# Minibinder variants against an FRG domain protein

Target, an FRG domain protein: MRYQDPSTRSAGLPADAAVREPASASPNPIRVSSWAEIQDVLFADSWVPEIGRYRSRYAFRGLSDANYPLETTLMRLGGGYAQLERHLLRNFRKYAHRRVVERDSVWHWLSVAQHYGLPTRLLDWTYSPFAALHFATSNIDKFDRDGAIWGVNYIAAHRMAPELLRSRLEYEGANVFTVEMLSESVKTLAELDQLRDEPFTLFFEPPSIDDRIVNQFAFFSMSSDPTLAIDRWLADYPDIWMRIVIPAELKWEIRDKLDQSNVTERVFFPGLEGLTAWLTRHYSPRG

Starting binder and first template: SFNYDDMSREGLKVYLKLLMAVLGGESEEKIVEVARELADLAKTPSDKRMVIIGLRIIIQLLRIMDDELSRRLVKILEKIIEEVKNS

Predicted structure:
């Protein structure tokens, strides 16, 4: 079932319910002290009183080290991002089979490239706070470090996008872009970069490439300025995000409870690889 | 998708070098040389994990390409992965 914000106009909800401001924000960072508090914080701003349901407006990303920035692989490599990205995409397109990408658009190719690990300006997010929690606690070598989860209200982020893009979401009655919406609105990365001098960030759903992206409940962010880390951009908009710090001393309890709940590598990496990774980590000694 | 956060900057540069060699159509010898360079970065258990993930992503790409060279490289890279696991 495709996740849909229950406050969309197509569901008969109030016109402004699809674009909700965060509840009264806690100061960032939010340092949690218990398993119960993690759950309370991750779901606190999801309650929609008008329909009596929990519906999230957040993109989540889990980090094994709280000191990690929200940098793309392209940024971490340095140098001339735009030249490298275009070069890699041209070469990847040469070798990709038609059935891997149904449409010949930059947005489809970028999504497939990101999925197969090519450096791009995209960053991976999940709709699932527990998937993010898994990723914050999947590397036991980092259990002596605090972890973090970033939550970004992508609906609020989109209100700051150029009018062309805001109008397209409004026309579709949607809170998140699809590859189809973007391909019909902006044909090239150069066109995107030229829409406005002031940087903006959008979130979009990739095509359904394989089970891995589906099981992770994954989608992408993209900055109009590929040299600007999204956490640097977010600093100008303190009301649209939360950063949850997970103390190192909680990581083993969290990890064990996620394992007991089957929130593991087996789910997020289907097949023998995921099973092997889970067995290796799960049976590793604590000390 | 693929999370590079725990891979060192040096590891990412060698991974990109490998990716560029494969996409650029370099010889089998060159691609294997870069793959072994990546494997040589696997010093700690965390490094091993990250190197293995990187090599498996390259294998996924080679399987999409599915030409004779790519099929040979898949077998070679799978052997390198086993060497890293056992080192």
């Amino acid at each position: 079932m495709r996740y849909q914000d229950p406050s969309t106009r197509s569901a008969g909800l109030p016109a402004d319910a699809a674009v909700r401001e965060p509840a009264s924000a806690s100061p960032n960072p939010i340092r949690v002290s218990s398993w119960a508090e993690i759950q309370d914080v991750l779901f606190a701003d999801s309650w929609v009183p008008e329909i009596g349901r929990y519906r999230s407006r957040y993109a989540f990303r889990g980090l094994s080290d709280a000191n990690y920035p929200l940098e793309t692989t392209l940024m971490r490599l340095g140098g001339g991002y735009a030249q490298l990205e275009r070069h890699l995409l041209r070469n990847f397109r040469k070798y990709a089979h038609r059935r891997v990408v149904e449409r010949d658009s930059v947005w489809h190719w970028l999504s497939v490239a990101q999925h197969y690990g090519l450096p791009t300006r995209l960053l991976d997010w999940t709709y699932s706070p527990f998937a993010a929690l898994h990723f914050a606690t999947s590397n036991i070598d980092k259990f002596d470090r605090d972890g973090a989860i970033w939550g970004v209200n992508y609906i609020a982020a989109h209100r700051m996008a150029p009018e062309l893009l805001r109008s397209r979401l409004e026309y579709e009655g949607a809170n998140v872009f699809t590859v189809e919406m973007l391909s019909e609105s902006v044909k090239t990365l150069a066109e995107l970069d030229q829409l406005r001098d002031e940087p903006f960030t959008l979130f979009f759903e990739p095509p359904s490439i394989d089970d891995r992206i589906v099981n992770q409940f994954a989608f992408f962010s993209m900055s109009s300025d590929p040299t600007l880390a999204i956490d640097r951009w977010l600093a100008d908009y303190p009301d649209i995000w939360m950063r949850i710090v997970i103390p190192a001393e909680l990581k083993w309890e969290i990890r064990d409870k996620l394992d007991q709940s089957n929130v593991t590598e087996r789910v997020f990496f289907p097949g023998l690889e995921g099973l092997t990774a889970w067995l290796t980590r799960h049976y590793s000694p604590r000390g | 998708s693929f999370n590079y956060d725990d891979m060192s900057r040096e590891g990412l540069k060698v991974y990109l070098k490998l990716l560029m060699a494969v996409l650029g159509g370099e010889s089998e010898e060159k691609i294997v040389e870069v793959a072994r360079e990546l494997a040589d970065l696997a010093k700690t258990p965390s490094d091993k994990r990250m190197v293995i993930i990187g090599l498996r992503i390259i294998i996924q790409l080679l399987r999409i390409m599915d030409d004779e060279l790519s099929r040979r490289l898949v077998k070679i890279l799978e052997k390198i992965i086993e060497e890293v696991k056992n080192s």

All structures and binding effects described here were predicted by computation, not measured in a laboratory.

## N3→E

Binder N3, in the N-terminal loop, only grazed target R61. With glutamate there, the modelled interface was essentially unchanged, and the template was kept. E3 lay near the like charge of target D124, while binder Y15 gained a hydrogen bond to the backbone of target G117. Any repulsion was apparently mild or offset.

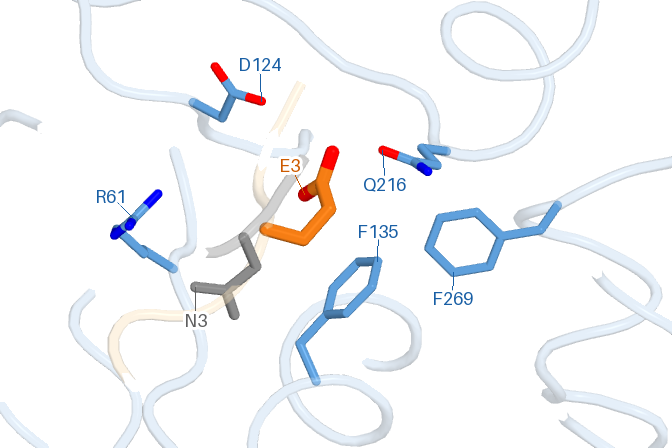
N3→E is shown with the old side chain gray, the new one orange, and target R61, D124, F135, Q216 and F269 blue. Here and below, any dashes link polar atoms that lie close in one sampled model; the text follows the consensus of the predictions, so the two can differ.

## M50→A

Binder M50, in helix 3, had no lasting contact with the target. Trimming it to alanine left the modelled interface about level, so methionine stayed. A50 made no steady contact either, which probably explained the tolerance, although binder D6 lost its contact with target K142.

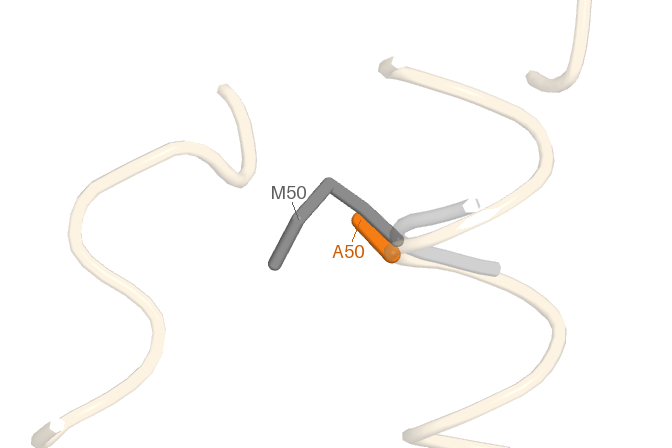
M50→A is shown, with no target residue near enough to draw.

## R56→D and L61→D

Aspartate replaced two residues of binder helix 3: R56, which lay against target E273, and L61, which rested on target F92. The modelled interface deteriorated, and the variant was dropped.

D56 hardly reached target E273, and D61 only brushed target Y116. Binder I57 also lost its contact with that tyrosine. A carboxylate is costly to desolvate beside aromatic rings, making D61 a plausible cause, but its effect was not separated from that of D56.

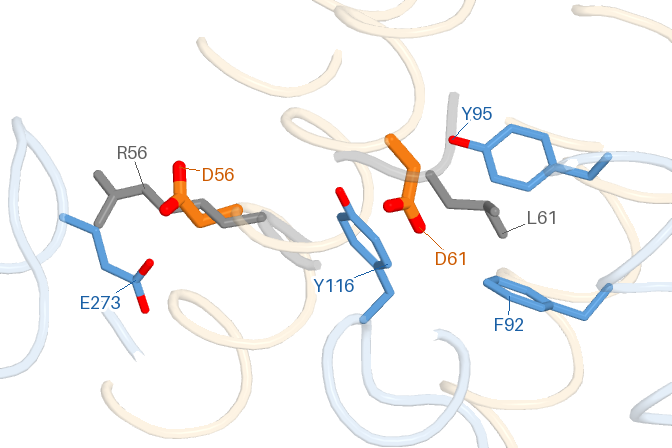
R56→D and L61→D are shown with target F92, Y95, Y116 and E273.

## L12→E and L61→V

Binder L12, in helix 1, leaned on target R76 and became glutamate, while binder L61, against target F92, became valine. The modelled interface deteriorated severely, and neither substitution was kept. The binder could not be placed reliably, so no new contacts could be read. Lost hydrophobic packing or disturbed helices could have been responsible.

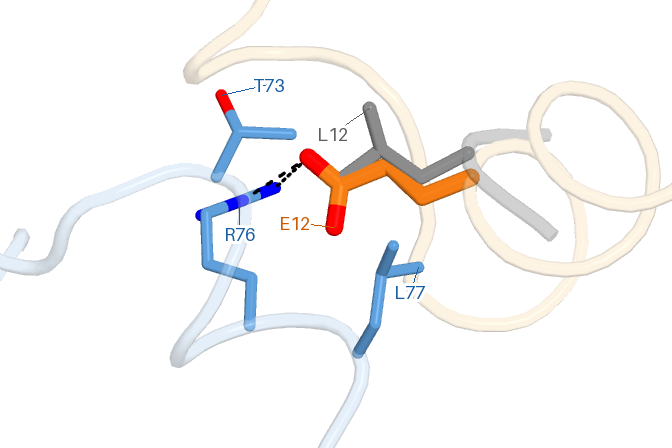
L12→E is shown with target T73, R76 and L77.

## F2→P

Binder F2, in the N-terminal loop, made only glancing contact with target D124 and R212. Proline improved the modelled interface, and this variant became the template.

P2 settled against target Y116 and G117. Binder S1 and Y15 gained hydrogen bonds to the backbones of target Q114 and G117, respectively, although binder L16 lost contact with target L88 and binder R56 with target E273. Proline restricts the backbone and may have held the loop in a shape that fitted this surface.

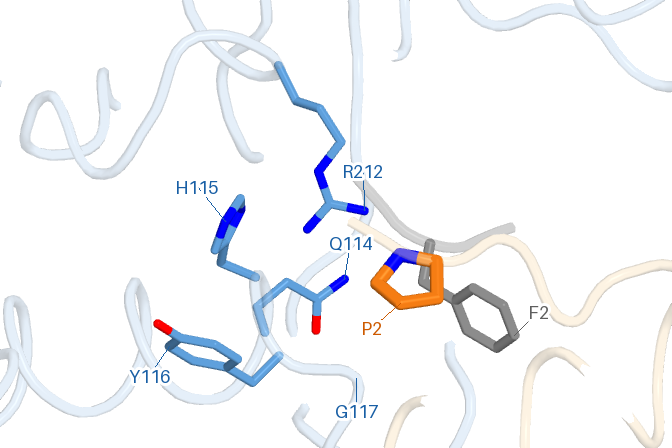
F2→P is shown with target Q114, H115, Y116, G117 and R212.

## S8→E

Binder S8, in the loop just before helix 1, skimmed target R76. When it became glutamate, the modelled interface deteriorated, so serine was retained. E8 formed no salt bridge and still scarcely reached the arginine, while binder Y15 lost its hydrogen bond to target G117. The local contacts did not explain the result, though serine may have served to cap the helix.

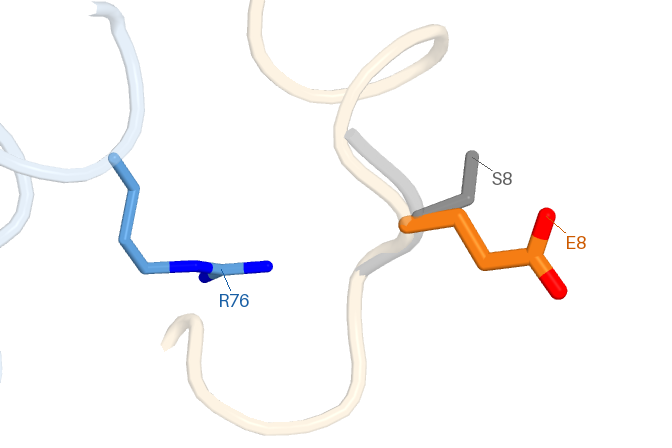
S8→E is shown beside target R76.

## S46→N and L61→I

In helix 3, binder S46 hydrogen-bonded to target N139 and, through its backbone, to target D141, while binder L61 contacted target F92. They became asparagine and isoleucine. The modelled interface improved, and both were carried forward.

N46 kept the bond to target N139 and lay against target D141. I61 only grazed target Y116 and L118, and the backbone of binder R63 gained a hydrogen bond to target R99. Helix 3 may have seated more favorably, but neither substitution could be credited alone.

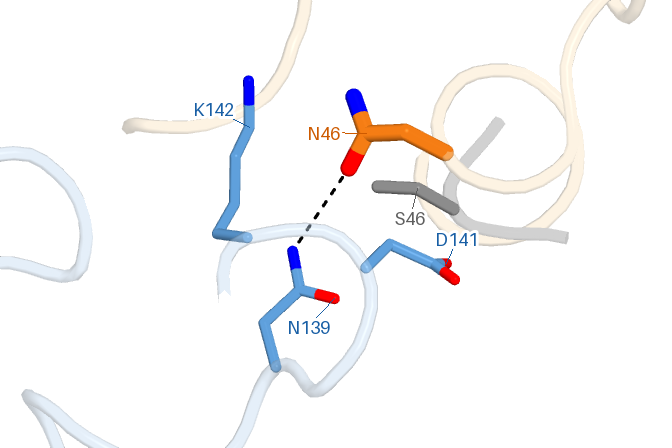
S46→N is shown with target N139, D141 and K142.

## R9→Q

In this template, binder R9 in helix 1 had little contact with target R76. Glutamine made no appreciable difference to the modelled interface and was not adopted. Q9 hydrogen-bonded to the backbone of target R76, while binder R49 lost its packing against target N139. The gain and loss may have cancelled.

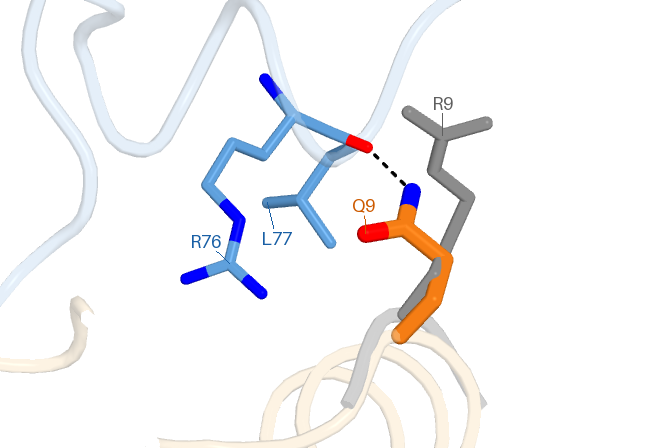
R9→Q is shown with target R76 and L77.

## Y4→F and L16→A

Binder loop residue Y4 touched target T73 and G117, hydrogen-bonded to the latter's backbone, and used its own backbone to bond with target R76. Binder L16, in helix 1, contacted target L77 and L84. Replacing them with phenylalanine and alanine improved the modelled interface and gave a new template.

F4 kept the backbone bond to target R76 and the packing against target G117, so the hydroxyl appeared dispensable. A16 still met target L77. Binder P2 lost contact with target Y116, and binder R63 lost its bond to target R99. The contacts did not explain the improvement, though less bulk at either site may have eased the fit.

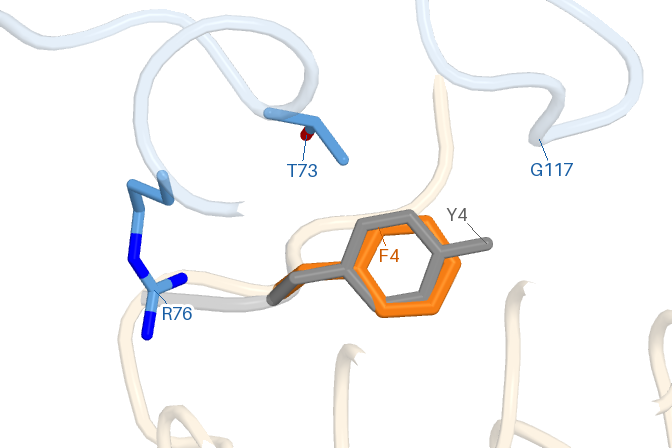
Y4→F is shown with target T73, R76 and G117.

## L23→V

Binder L23, in helix 1, sat against the rings of target F92 and Y95. The modelled interface deteriorated with valine, and leucine stayed. V23 contacted target N91 instead of the rings, and binder L19 lost target P119, although binder P2 regained target Y116. The shorter, β-branched side chain probably could not reach the aromatic patch.

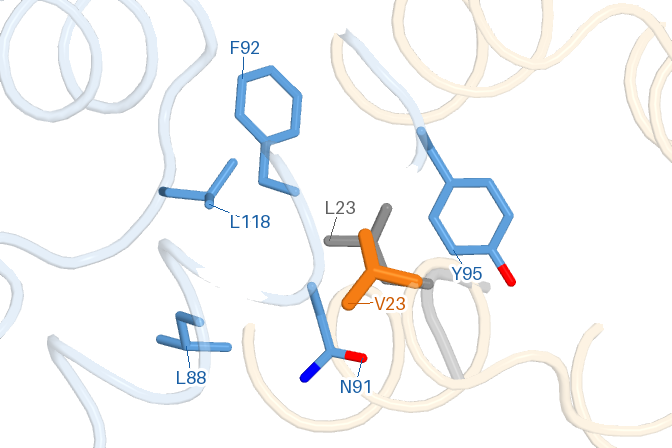
L23→V is shown with target L88, N91, F92, Y95 and L118.

## I64→W

Binder I64, late in helix 3, touched target A96, R99 and Y116, and its backbone hydrogen-bonded to that arginine. With tryptophan, the modelled interface held about steady, and the template stood.

W64 kept the packing, added target F92, and moved its backbone bond to target R98. Binder S1, P2 and L23 also gained contacts. The site seemed to have room for a large ring without rewarding it.

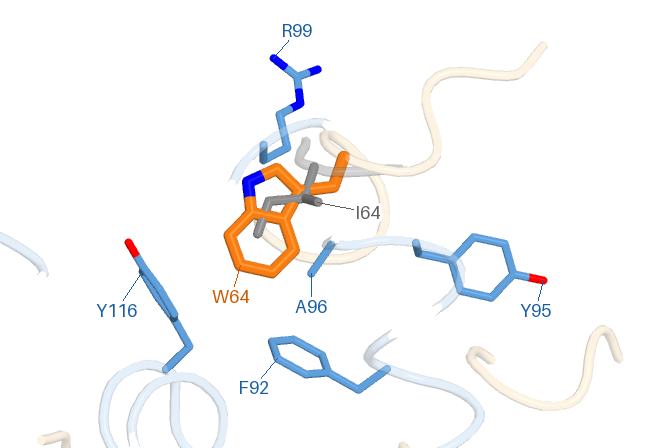
I64→W is shown with target F92, Y95, A96, R99 and Y116.

## S1→F and N46→E

Binder S1, at the N-terminus, hydrogen-bonded to target D124 and the backbone of target Q114. Binder N46, in helix 3, bonded to target N139 and D141. Changing them to phenylalanine and glutamate made the modelled interface deteriorate, and both were discarded.

F1 lay against target D124, Q216 and A218 without the former hydrogen bonds. E46 formed a salt bridge with target K142, but lost its predecessor's hydrogen bonds and brought negative charge close to target D141. Either site could have accounted for the decline.

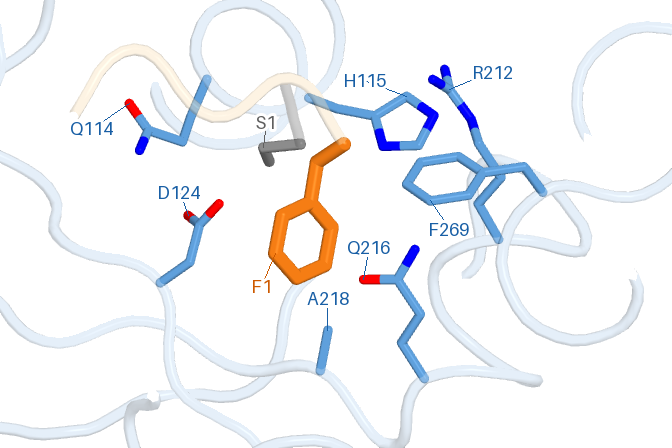
S1→F is shown with target Q114, H115, D124, R212, Q216, A218 and F269.

## S1→A

Binder S1, bonded to target Q114 and D124, was next changed on its own to alanine. The modelled interface stayed much the same, and serine remained. A1 still touched target Q114 and kept the backbone bond to target D124, while binder P2 regained target Y116. The backbone interaction therefore seemed to matter more than the hydroxyl.

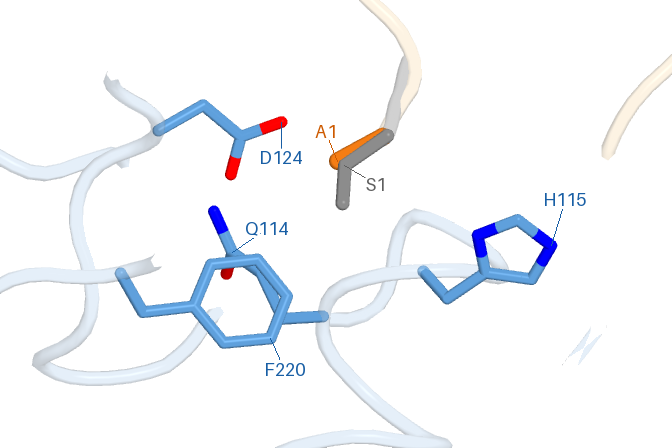
S1→A is shown with target Q114, H115, D124 and F220.

## I57→A

Binder I57, in helix 3, lightly brushed target Y116 and G117. Shortening it to alanine improved the modelled interface, and the substitution entered the template.

A57 itself hardly met target Y116, but binder P2 regained contact with that ring, while binder N46 lost its backbone bond to target D141. Removing bulk may have let the neighboring residues settle. The regained contact was unlikely to be the whole reason, since it had also appeared in variants that brought no improvement.

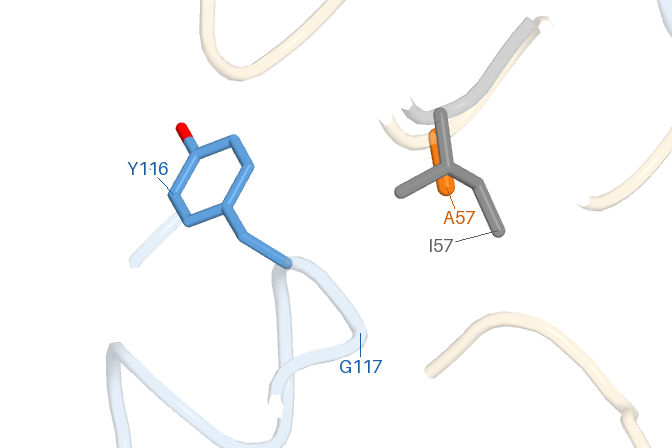
I57→A is shown with target Y116 and G117.

## R49→Y and D66→K

Binder R49, in helix 3, hydrogen-bonded to target N139 and formed a salt bridge with target D141. Binder D66, in the following loop, paired with target R99. Tyrosine and lysine in their places left the modelled interface roughly as it was, and neither was adopted.

Y49 rested against target N139, and K66 had no persistent partner. Binder N46 regained its backbone bond to target D141 and binder I61 met target Y116, while binder I64 lost target A96. The salt bridges apparently contributed little, or these shifts compensated.

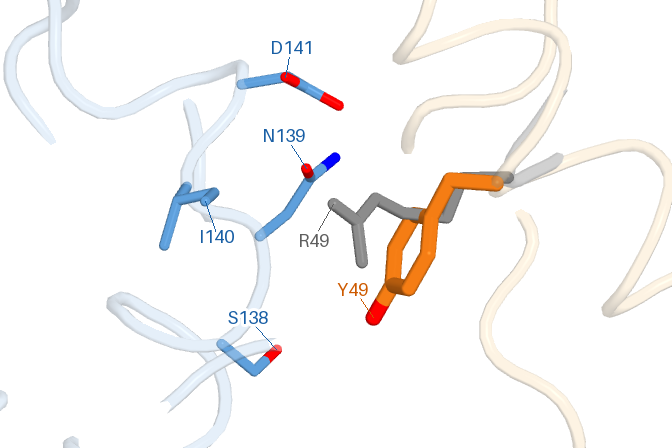
R49→Y is shown with target S138, N139, I140 and D141.

## R49→D

Aspartate reversed the charge of binder R49, the partner of target N139 and D141. No clear change in the modelled interface followed, so arginine stayed. D49 sat near the like charge of target D141, and binder N46 again recovered its backbone bond to that residue. Water may have screened the charges, consistent with the tolerance of tyrosine here.

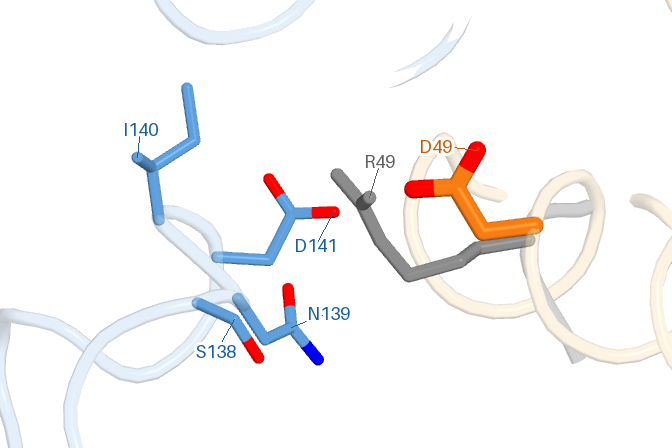
R49→D is shown with target S138, N139, I140 and D141.

## D5→W and L23→I

Binder loop residue D5 formed a salt bridge with target R61 and touched target Y68. Binder L23, in helix 1, nestled among target L88, F92, Y95 and L118. With tryptophan and isoleucine, respectively, the modelled interface deteriorated sharply, and the template was retained.

W5 lost the salt bridge and only skimmed target R61, Y68, E71 and R76. I23 kept target F92 and L118 but exchanged target L88 and Y95 for N91. Binder S1 also lost its bond to target Q114. The missing charge pair and β-branching at position 23, as with valine, were both plausible causes.

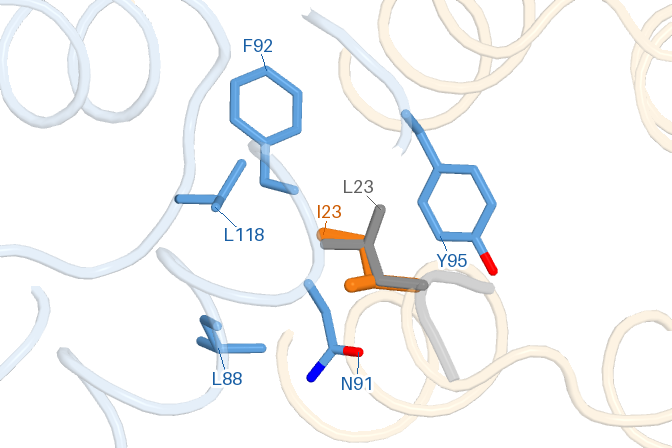
L23→I is shown with target L88, N91, F92, Y95 and L118.

## The final template

The best design was the I57→A variant, which also carried F2→P, Y4→F, L16→A, S46→N and L61→I. Its modelled interface was greatly improved over the start and was predicted with confidence.

Final binder: SPNFDDMSREGLKVYAKLLMAVLGGESEEKIVEVARELADLAKTPNDKRMVIIGLRAIIQILRIMDDELSRRLVKILEKIIEEVKNS

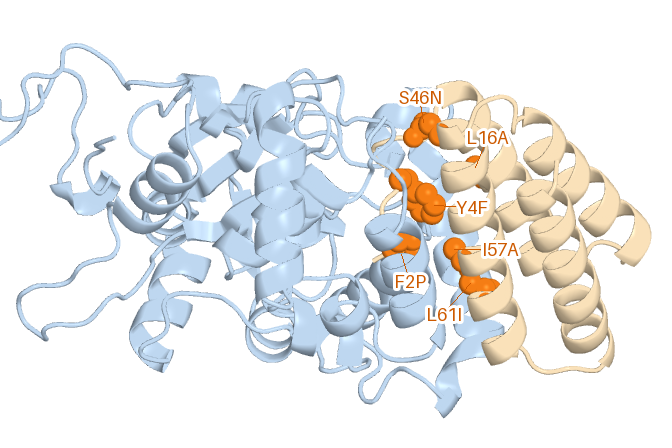
The final complex is shown with the target pale blue, the binder pale orange, and side chains that differ from the start as orange spheres.

## What the predictions favored

The predictions favored a closely fitted N-terminal loop on the binder: serine or alanine at position 1, with its backbone bonded to target D124, proline at 2 against target Y116 and G117, and an aromatic ring at 4. Binder D5 paired with target R61, binder D6 hydrogen-bonded to target S64, Y68 and N139, and the backbones of binder F4 and M7 held target R76. Serine was preferred to glutamate at position 8.

Helix 1 supplied mostly hydrophobic contact through binder L12, Y15, A16, L19, M20 and L23. The clearest preference was for leucine at 23, long enough to reach target F92 and Y95, whereas alanine sufficed at 16.

In helix 3, the predictions favored a neutral hydrogen-bonding residue at 46 facing target N139, a small one at 57, and hydrophobic ones at 61 and 64 near target F92, Y116 and L118. Binder positions 3, 9, 49, 50 and 66 tolerated the substitutions tried.

The predictions argued against shortening binder L23. Less certainly, because these were tested only in pairs, they also disfavored bulky aromatics at binder positions 1 and 5, acidic residues at 12, 46, 56 and 61, isoleucine at 23 and valine at 61.